A tryptophan sits on a helix of the target, an AraC effector-binding domain-containing protein, at a site that also includes phenylalanines and a proline from nearby loops. Facing this site is a helical minibinder of 71 residues. Every structure and binding effect described here is a computed prediction, not a measurement.

Target sequence: MQYKIINTDTIYIVGLNQTANFTSNGLVTAKLAKSFMPIINLITNRVDQTTISLQNYTNFNLENFSPAIVFEKWIGVQVKDLNTVPDNLQSLTINAGKYLVINFEGTIEDFVSFWQDIHFNWLPNSEFKIDNRPHFERLGPEYNPNQAVNKEEIWIPIK

Starting binder: MTPRERAEEYAKKRGLTPRRVELVELFMERRGIDLESDNPSIGDIAAVTFVANLLAMTPDEKAERAVLEAA

Predicted starting complex, target first:
């Protein structure tokens, strides 16, 4: 598997969030995107043109895993600071740290399968330890949910 | 193809036992998921894929119980 290791400073996110689990995540993501994309231009301090699809887990634990475990799902963008957050949007601060970064290209079925393989097979057999920070995908401006095949950057927080 | 037949085909490609095929069918039924539509929801495709893969990769009964709870 090809991957990069990237260290980041503090990450500031502005967006919308809703509770999800692993079986509702796709529907929740679509709902959040439908609400967020029309108002994305209210955000004037974005660091780039990337959209962030984020899972904020309370306790990410693969022992006794259940697809019904809930987490906070976000759709948003990275911003330079939180000085100008629009009233109808929410903010999230992510601590500085290290990430595994994996490029993906494929269908939604391919992505789900790849995500499960990484977390249930590859990571447990690797030297890496997941850190208790949000997991996220970076979606470029070319991302289009109406396309069968899309590219995503998968960002996994590691110690 | 009926929802049951579609779930059976989906599960056979993943090598699921007959019991676990029934769990995928039950999950789809309880969630009102119809993959036969002309333009099935991306979220529904993701959900069924996740559940079927989970059942395929996890041999013990805990996975079956977890899927029933999620349905």
């Amino acid at each position: 598997m090809q991957y990069k290791i990237i260290n980041t400073d503090t990450i500031y996110i502005v967006g919308l969030n809703q509770t999800a689990n692993f079986t509702s995540n796709g529907l929740v993501t679509a709902k959040l995107a439908k609400s967020f994309m029309p108002i994305i231009n209210l955000i004037t301090n974005r660091v780039d043109q990337t959209t962030i699809s984020l899972q904020n887990y309370t306790n990410f634990n693969l022992e006794n895993f259940s697809p019904a475990i809930v987490f906070e799902k976000w759709i948003g963008v990275q911003v330079k600071d939180l000085n100008t957050v629009p009233d109808n949007l929410q903010s999230l601060t992510i601590n500085a740290g290290k990430y595994l970064v994996i490029n993906f290209e494929g269908t939604i079925e391919d992505f789900v399968s790849f995500w499960q393989d990484i977390h249930f097979n590859w990571l447990p057999n690797s030297e890496f330890k997941i850190d208790n920070r949000p997991h996220f995908e970076r979606l470029g401006p070319e991302y289009n949910p109406n396309q069968a095949v899309n590219k995503e950057e998968i960002w996994i927080p590691i110690k | 193809m009926t929802p049951r037949e579609r779930a059976e085909e989906y599960a056979k490609k993943r090598g699921l036992t007959p019991r676990r095929v029934e769990l995928v069918e039950l999950f789809m039924e309880r969630r009102g998921i119809d993959l036969e539509s002309d333009n099935p929801s991306i979220g529904d495709i993701a959900a069924v894929t996740f559940v079927a893969n989970l059942l395929a990769m996890t041999p013990d009964e805990k996975a079956e119980r977890a899927v029933l709870e999620a349905a």

Each mutant is made from, and compared with, the working design, meaning the best binder so far. At first that is the starting binder.

What happens with F27Q, which puts an amide in place of a ring on the binder's second helix?

Result: The replacement is predicted to be deleterious. Binder F27 rests against target T23, whereas glutamine finds no lasting contact, and binder R31 also loses its hydrogen bond to T23. The broad ring probably covers the threonine better than a flexible polar chain can.

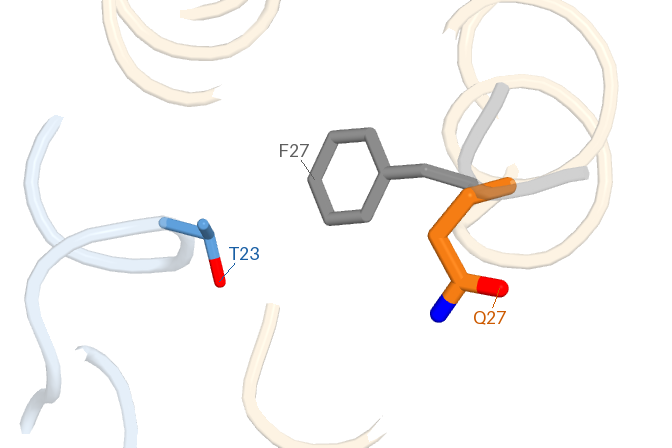
F27Q beside target T23, with the old side chain in gray, the new one in orange and the target in blue. These views use one predicted model apiece and draw its polar contacts as dashes; the text goes by what most predictions agree on, which may be fewer bonds.

How does M57I, a branched side chain for an unbranched one on the binder's third helix, fare?

Result: It is predicted to be deleterious. Methionine lies against target Q116 and F120, while isoleucine keeps only F120. The shorter side chain seems unable to span both.

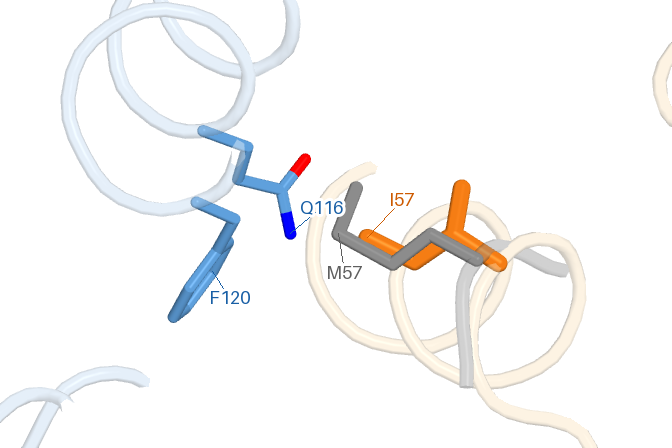
M57I with target Q116 and F120.

What if G43V adds a side chain near the start of the same helix?

Result: This mutant is predicted to be strongly deleterious. Glycine only grazes target G26 and L27. Valine settles against them, but neighboring binder I42 loses contact with target I108. Branching so close to the backbone may disturb how the helix sits.

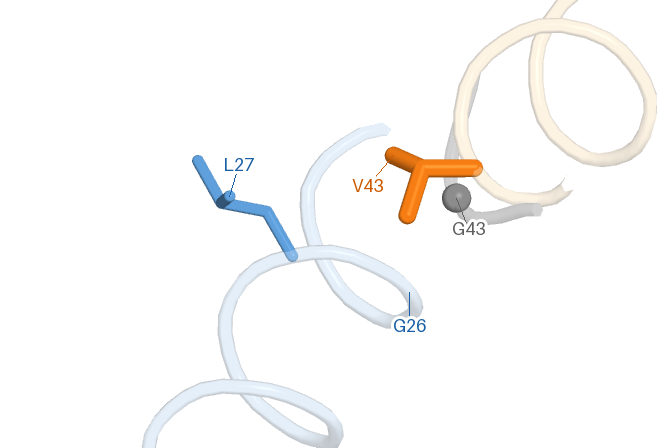
G43V with target G26 and L27.

What does a negative charge in the middle of the third helix, N53E, do?

Result: The effect is predicted to be strongly deleterious. Binder N53 hydrogen-bonds to target S113 and Q116. The mutant cannot be placed reliably on the target, so its contacts are unknown, but the spot plausibly needs a short amide that can both donate and accept hydrogen bonds.

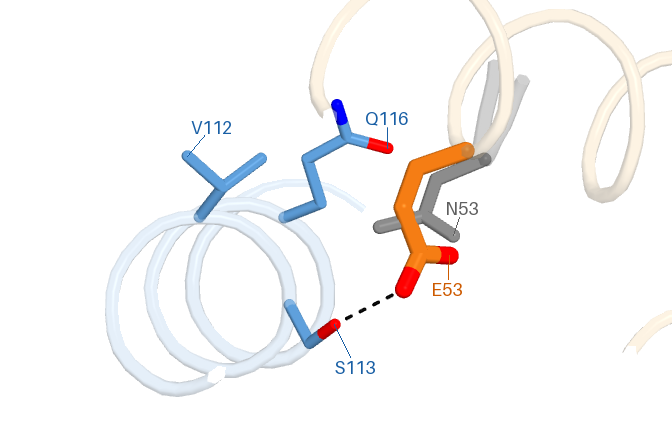
N53E with target V112, S113 and Q116.

And a charge reversal on the second helix, R31E?

Result: The reversal is predicted to be deleterious. Arginine lies along target T23 and hydrogen-bonds to it, while glutamate hardly reaches it. The loss of a long hydrogen-bond donor is the likely cost.

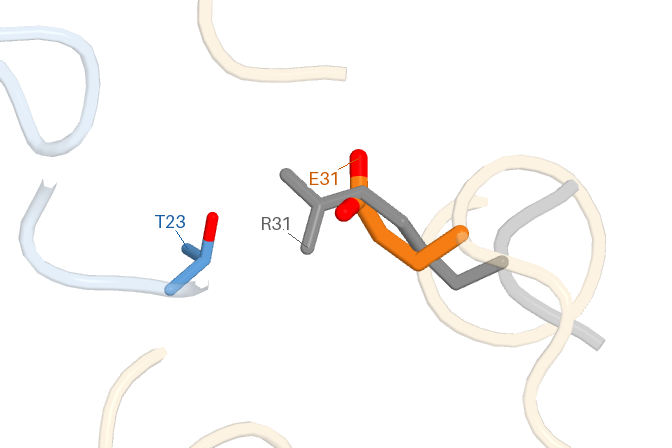
R31E with target T23.

How does F27I, nonpolar but without a ring, compare?

Result: Isoleucine is predicted to be deleterious. Like phenylalanine it contacts target T23, and binder A70 even gains backbone hydrogen bonds to target N21 and T23. However, as with F27Q, binder M57 parts from target Q116 and binder K62 loses its hydrogen bond to target N64. The ring's shape may help position the binder as a whole.

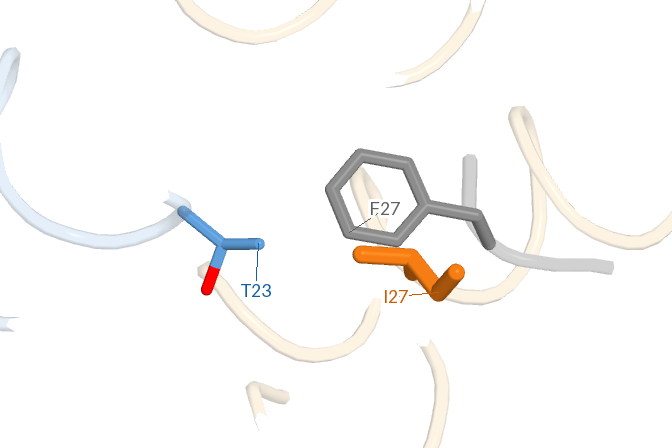
F27I with target T23.

What follows from F50V, a smaller hydrophobic residue on the third helix?

Result: F50V is predicted to be deleterious. The binder's phenylalanine nestles among target F22, F65, P67, V112, Q116 and the tryptophan, W115, with a backbone hydrogen bond to Q116. Valine reaches only V112, presumably leaving much of this aromatic pocket empty.

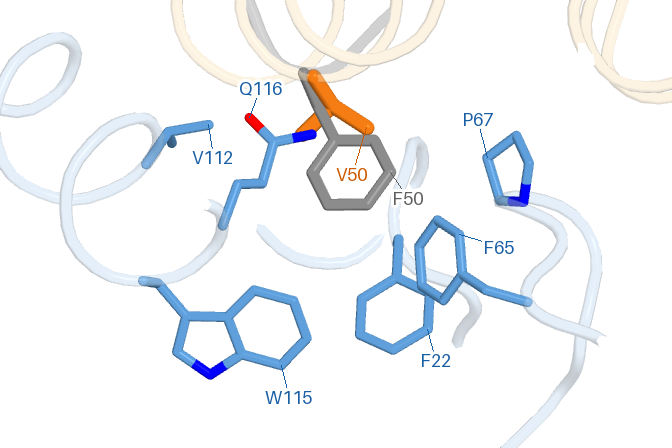
F50V with target F22, F65, P67, V112, W115 and Q116.

Suppose binder position 57 becomes short and polar, with M57N?

Result: The change is predicted to be strongly deleterious. Methionine's packing against target Q116 and F120 shrinks to a faint brush with Q116. Binder N53 also loses its hydrogen bond to target S113, and binder I42 leaves target I108. Isoleucine keeps F120 and costs less, which suggests that nonpolar contact with that ring matters.

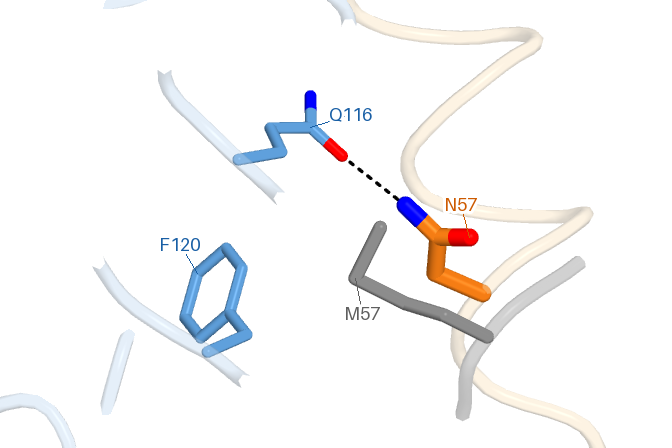
M57N with target Q116 and F120.

What about a nonpolar side chain at binder position 53, N53M?

Result: This too is predicted to be strongly deleterious. Methionine cannot reproduce asparagine's hydrogen bonds to target S113 and Q116, and again no trustworthy arrangement of the complex emerges. With charged and nonpolar alternatives both faring poorly, the small amide itself appears important.

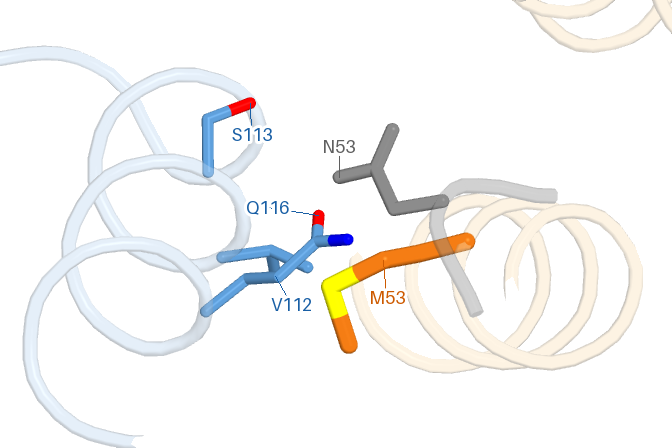
N53M with target V112, S113 and Q116.

How does the binder respond to G43M, which gives the glycine position a long, flexible side chain?

Result: The mutant is predicted to be neutral, and glycine stays. Where glycine skims target G26 and L27, methionine lies against both and reaches target A30, without displacing binder I42. Valine's trouble is therefore more likely branching than size. Notice also that added contacts need not improve a design.

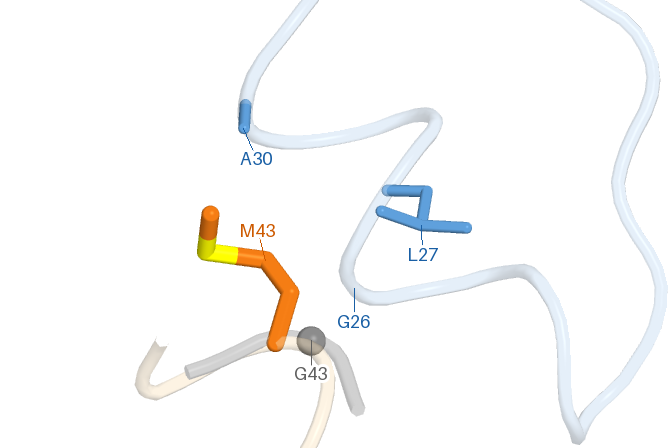
G43M with target G26, L27 and A30.

What comes of R31L, which trades a charged side chain for a hydrophobic one?

Result: Leucine is predicted to be strongly deleterious. It preserves the packing against target T23 but not the hydrogen bond. Both replacements of binder R31 thus point to that bond, though the contacts do not explain why leucine fares worse than glutamate.

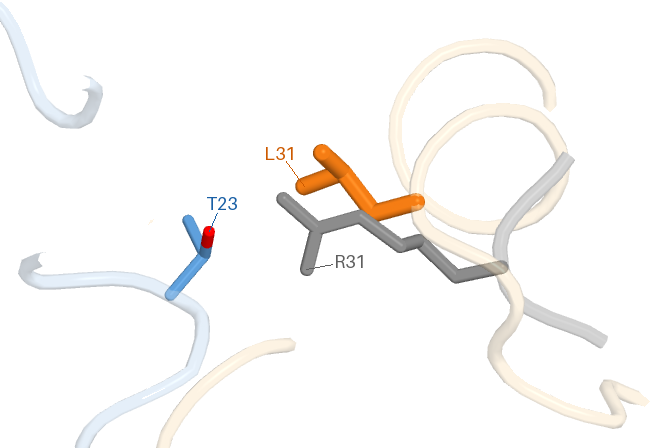
R31L with target T23.

Moving to the binder's fourth helix, what does E69V do?

Result: It is predicted to be deleterious. Glutamate makes only glancing contact with target S66, and valine likewise with target A68. Such marginal contacts offer no clear reason.

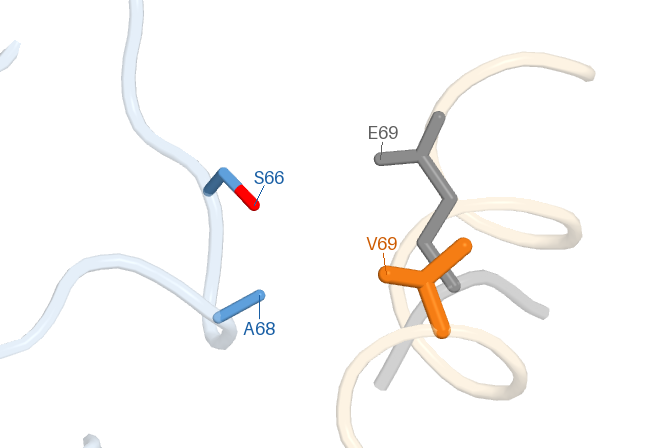
E69V with target S66 and A68.

And A66M, a longer side chain one turn earlier on that helix?

Result: A66M is predicted to be beneficial, and this mutant becomes the working design. Alanine touches target S66 and P67, while methionine concentrates on P67. Binder E69 gains a hydrogen bond to target S66 and binder A70 a backbone hydrogen bond to target T23, although binder M57 and K62 lose their links to target Q116 and N64, respectively. Methionine may mold to the proline ring and seat the helix better against the target's loops.

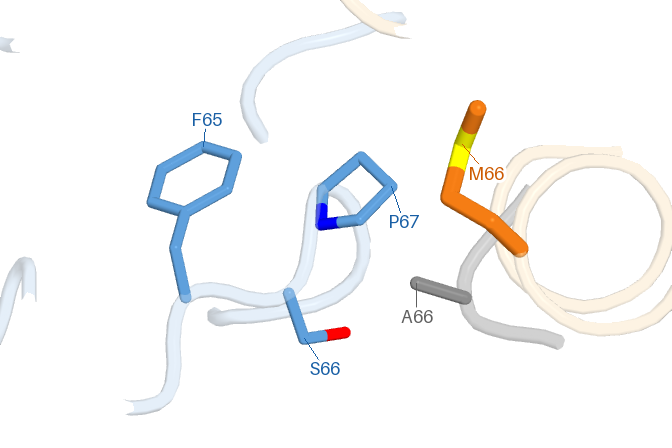
A66M with target F65, S66 and P67.

What is the effect of E36D, which shortens an acidic side chain in a binder loop?

Result: The replacement is predicted to be neutral and is not kept. Neither residue makes sustained contact with the target, and the charge is unchanged.

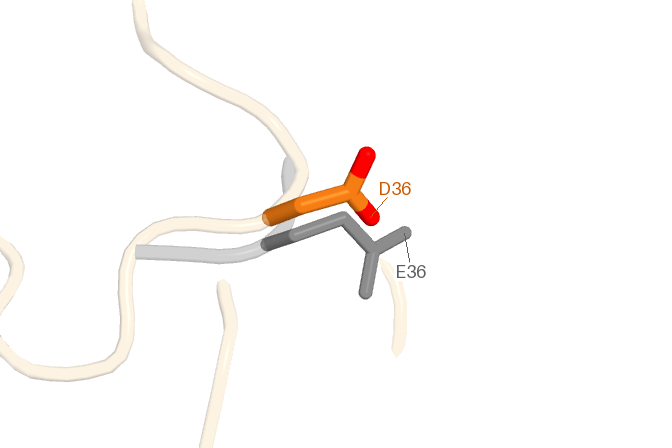
E36D, with no target residue near enough to draw.

What if Y10F removes a hydroxyl from the binder's first helix?

Result: Its removal is predicted to be neutral, so tyrosine remains. Binder Y10 touches and hydrogen-bonds to target E109, whereas phenylalanine has no persistent partner. That bond apparently contributes little, perhaps because water can satisfy the glutamate equally well.

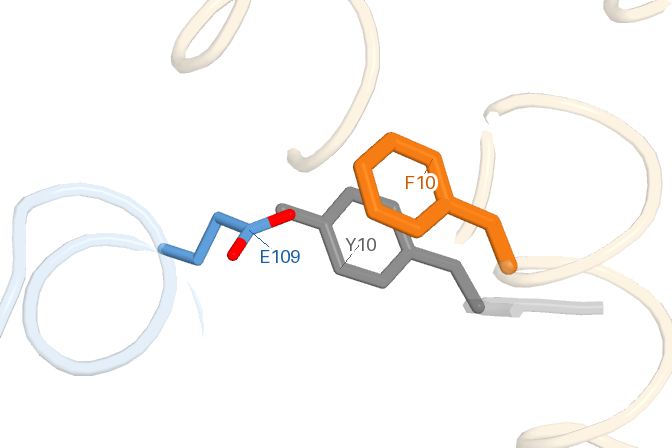
Y10F with target E109.

How about A47T, which adds a hydroxyl and a methyl on the third helix?

Result: Threonine is predicted to be strongly deleterious. It retains alanine's contact with target T23 and adds a hydrogen bond to that residue's backbone, so the contacts alone do not explain the outcome. As with G43V, branching next to the backbone may strain a closely fitted helix.

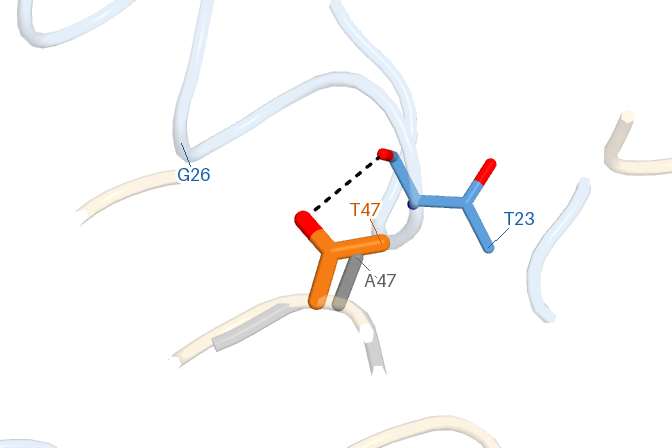
A47T with target T23 and G26.

Further along that helix, what does an aromatic ring bring in L54Y?

Result: The mutant is predicted to be beneficial, making A66M/L54Y the working design. Tyrosine meets the same target residues as leucine, F65 and P67, and its flat face plausibly suits their rings better. Elsewhere, binder R31, M57 and M66 gain contact with target S24, Q116 and S66, respectively. Binder A47 moves off target T23, and binder E69 loses its hydrogen bond to target S66.

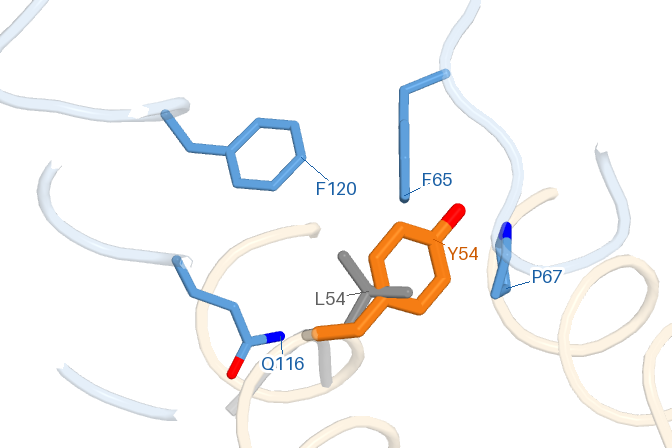
L54Y with target F65, P67, Q116 and F120.

What happens when Y10K places a positive charge on the first helix?

Result: Lysine is predicted to be deleterious. In this working design, binder Y10 only brushes target E109, which forms a salt bridge with binder R6. Lysine finds no stable partner, the bridge disappears, and binder M66 loses target P67. Since phenylalanine is tolerated in the earlier working design, a ring may help support this region, or the new charge may repel R6.

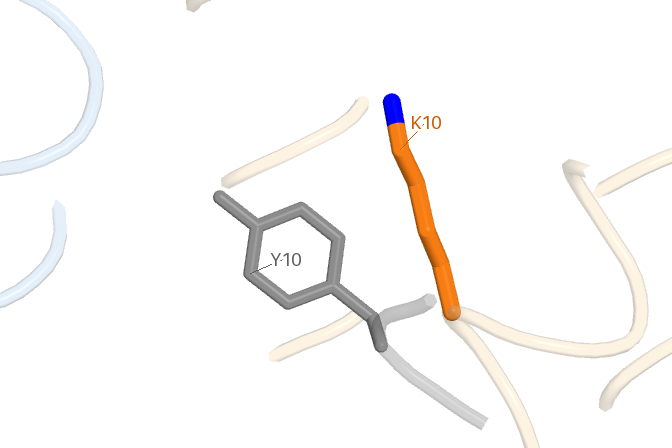
Y10K, with the old binder overlaid on the new pose and no target residue near enough to draw.

How does I42V, one carbon fewer on the third helix, fare?

Result: It is predicted to be neutral, and isoleucine stays. Both side chains rest against target I108, so the extra carbon seems dispensable.

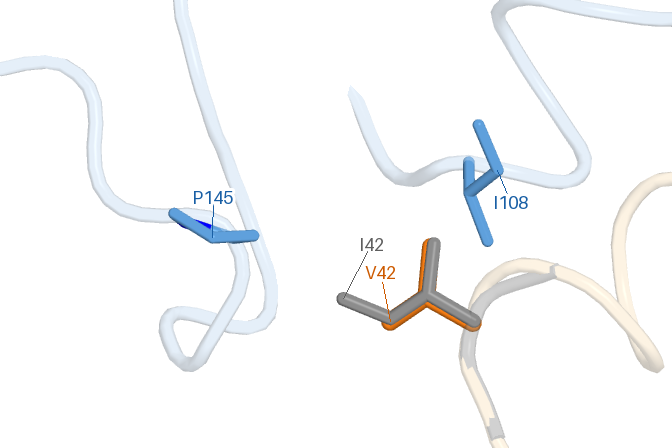
I42V with target I108 and P145.

The best design overall is L54Y/A66M, predicted to be far better than the starting binder, with a confidently modelled interface.

Final binder: MTPRERAEEYAKKRGLTPRRVELVELFMERRGIDLESDNPSIGDIAAVTFVANYLAMTPDEKAERMVLEAA

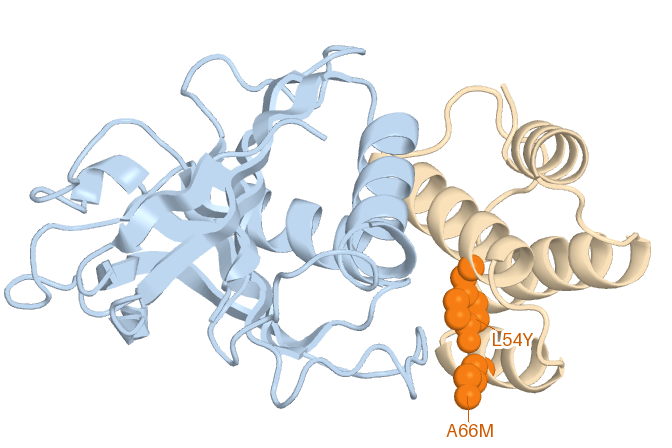
The whole final complex, with the target in pale blue, the binder in pale orange and the side chains changed by L54Y/A66M as orange spheres.

What, then, does this target want from a binder? The predictions favor an interface built around the binder's third helix. There, a large aromatic F50 fills the pocket at target W115, a short amide at N53 bonds to target S113 and Q116, aromatic Y54 covers target F65 and P67, and a long nonpolar M57 reaches target F120. From the flanking helices, they favor the ring of binder F27 and the hydrogen-bonding binder R31 at target T23, with binder M66 against target P67.

There is predicted latitude for isoleucine or valine at binder position 42, tyrosine or phenylalanine at 10, glycine or methionine at 43, and either acid at 36. The predictions disfavor side chains that branch next to the backbone at binder positions 43 and 47, smaller residues at 50 and 57, lysine at 10, valine at 69, and giving up the hydrogen bonds at 31 and 53.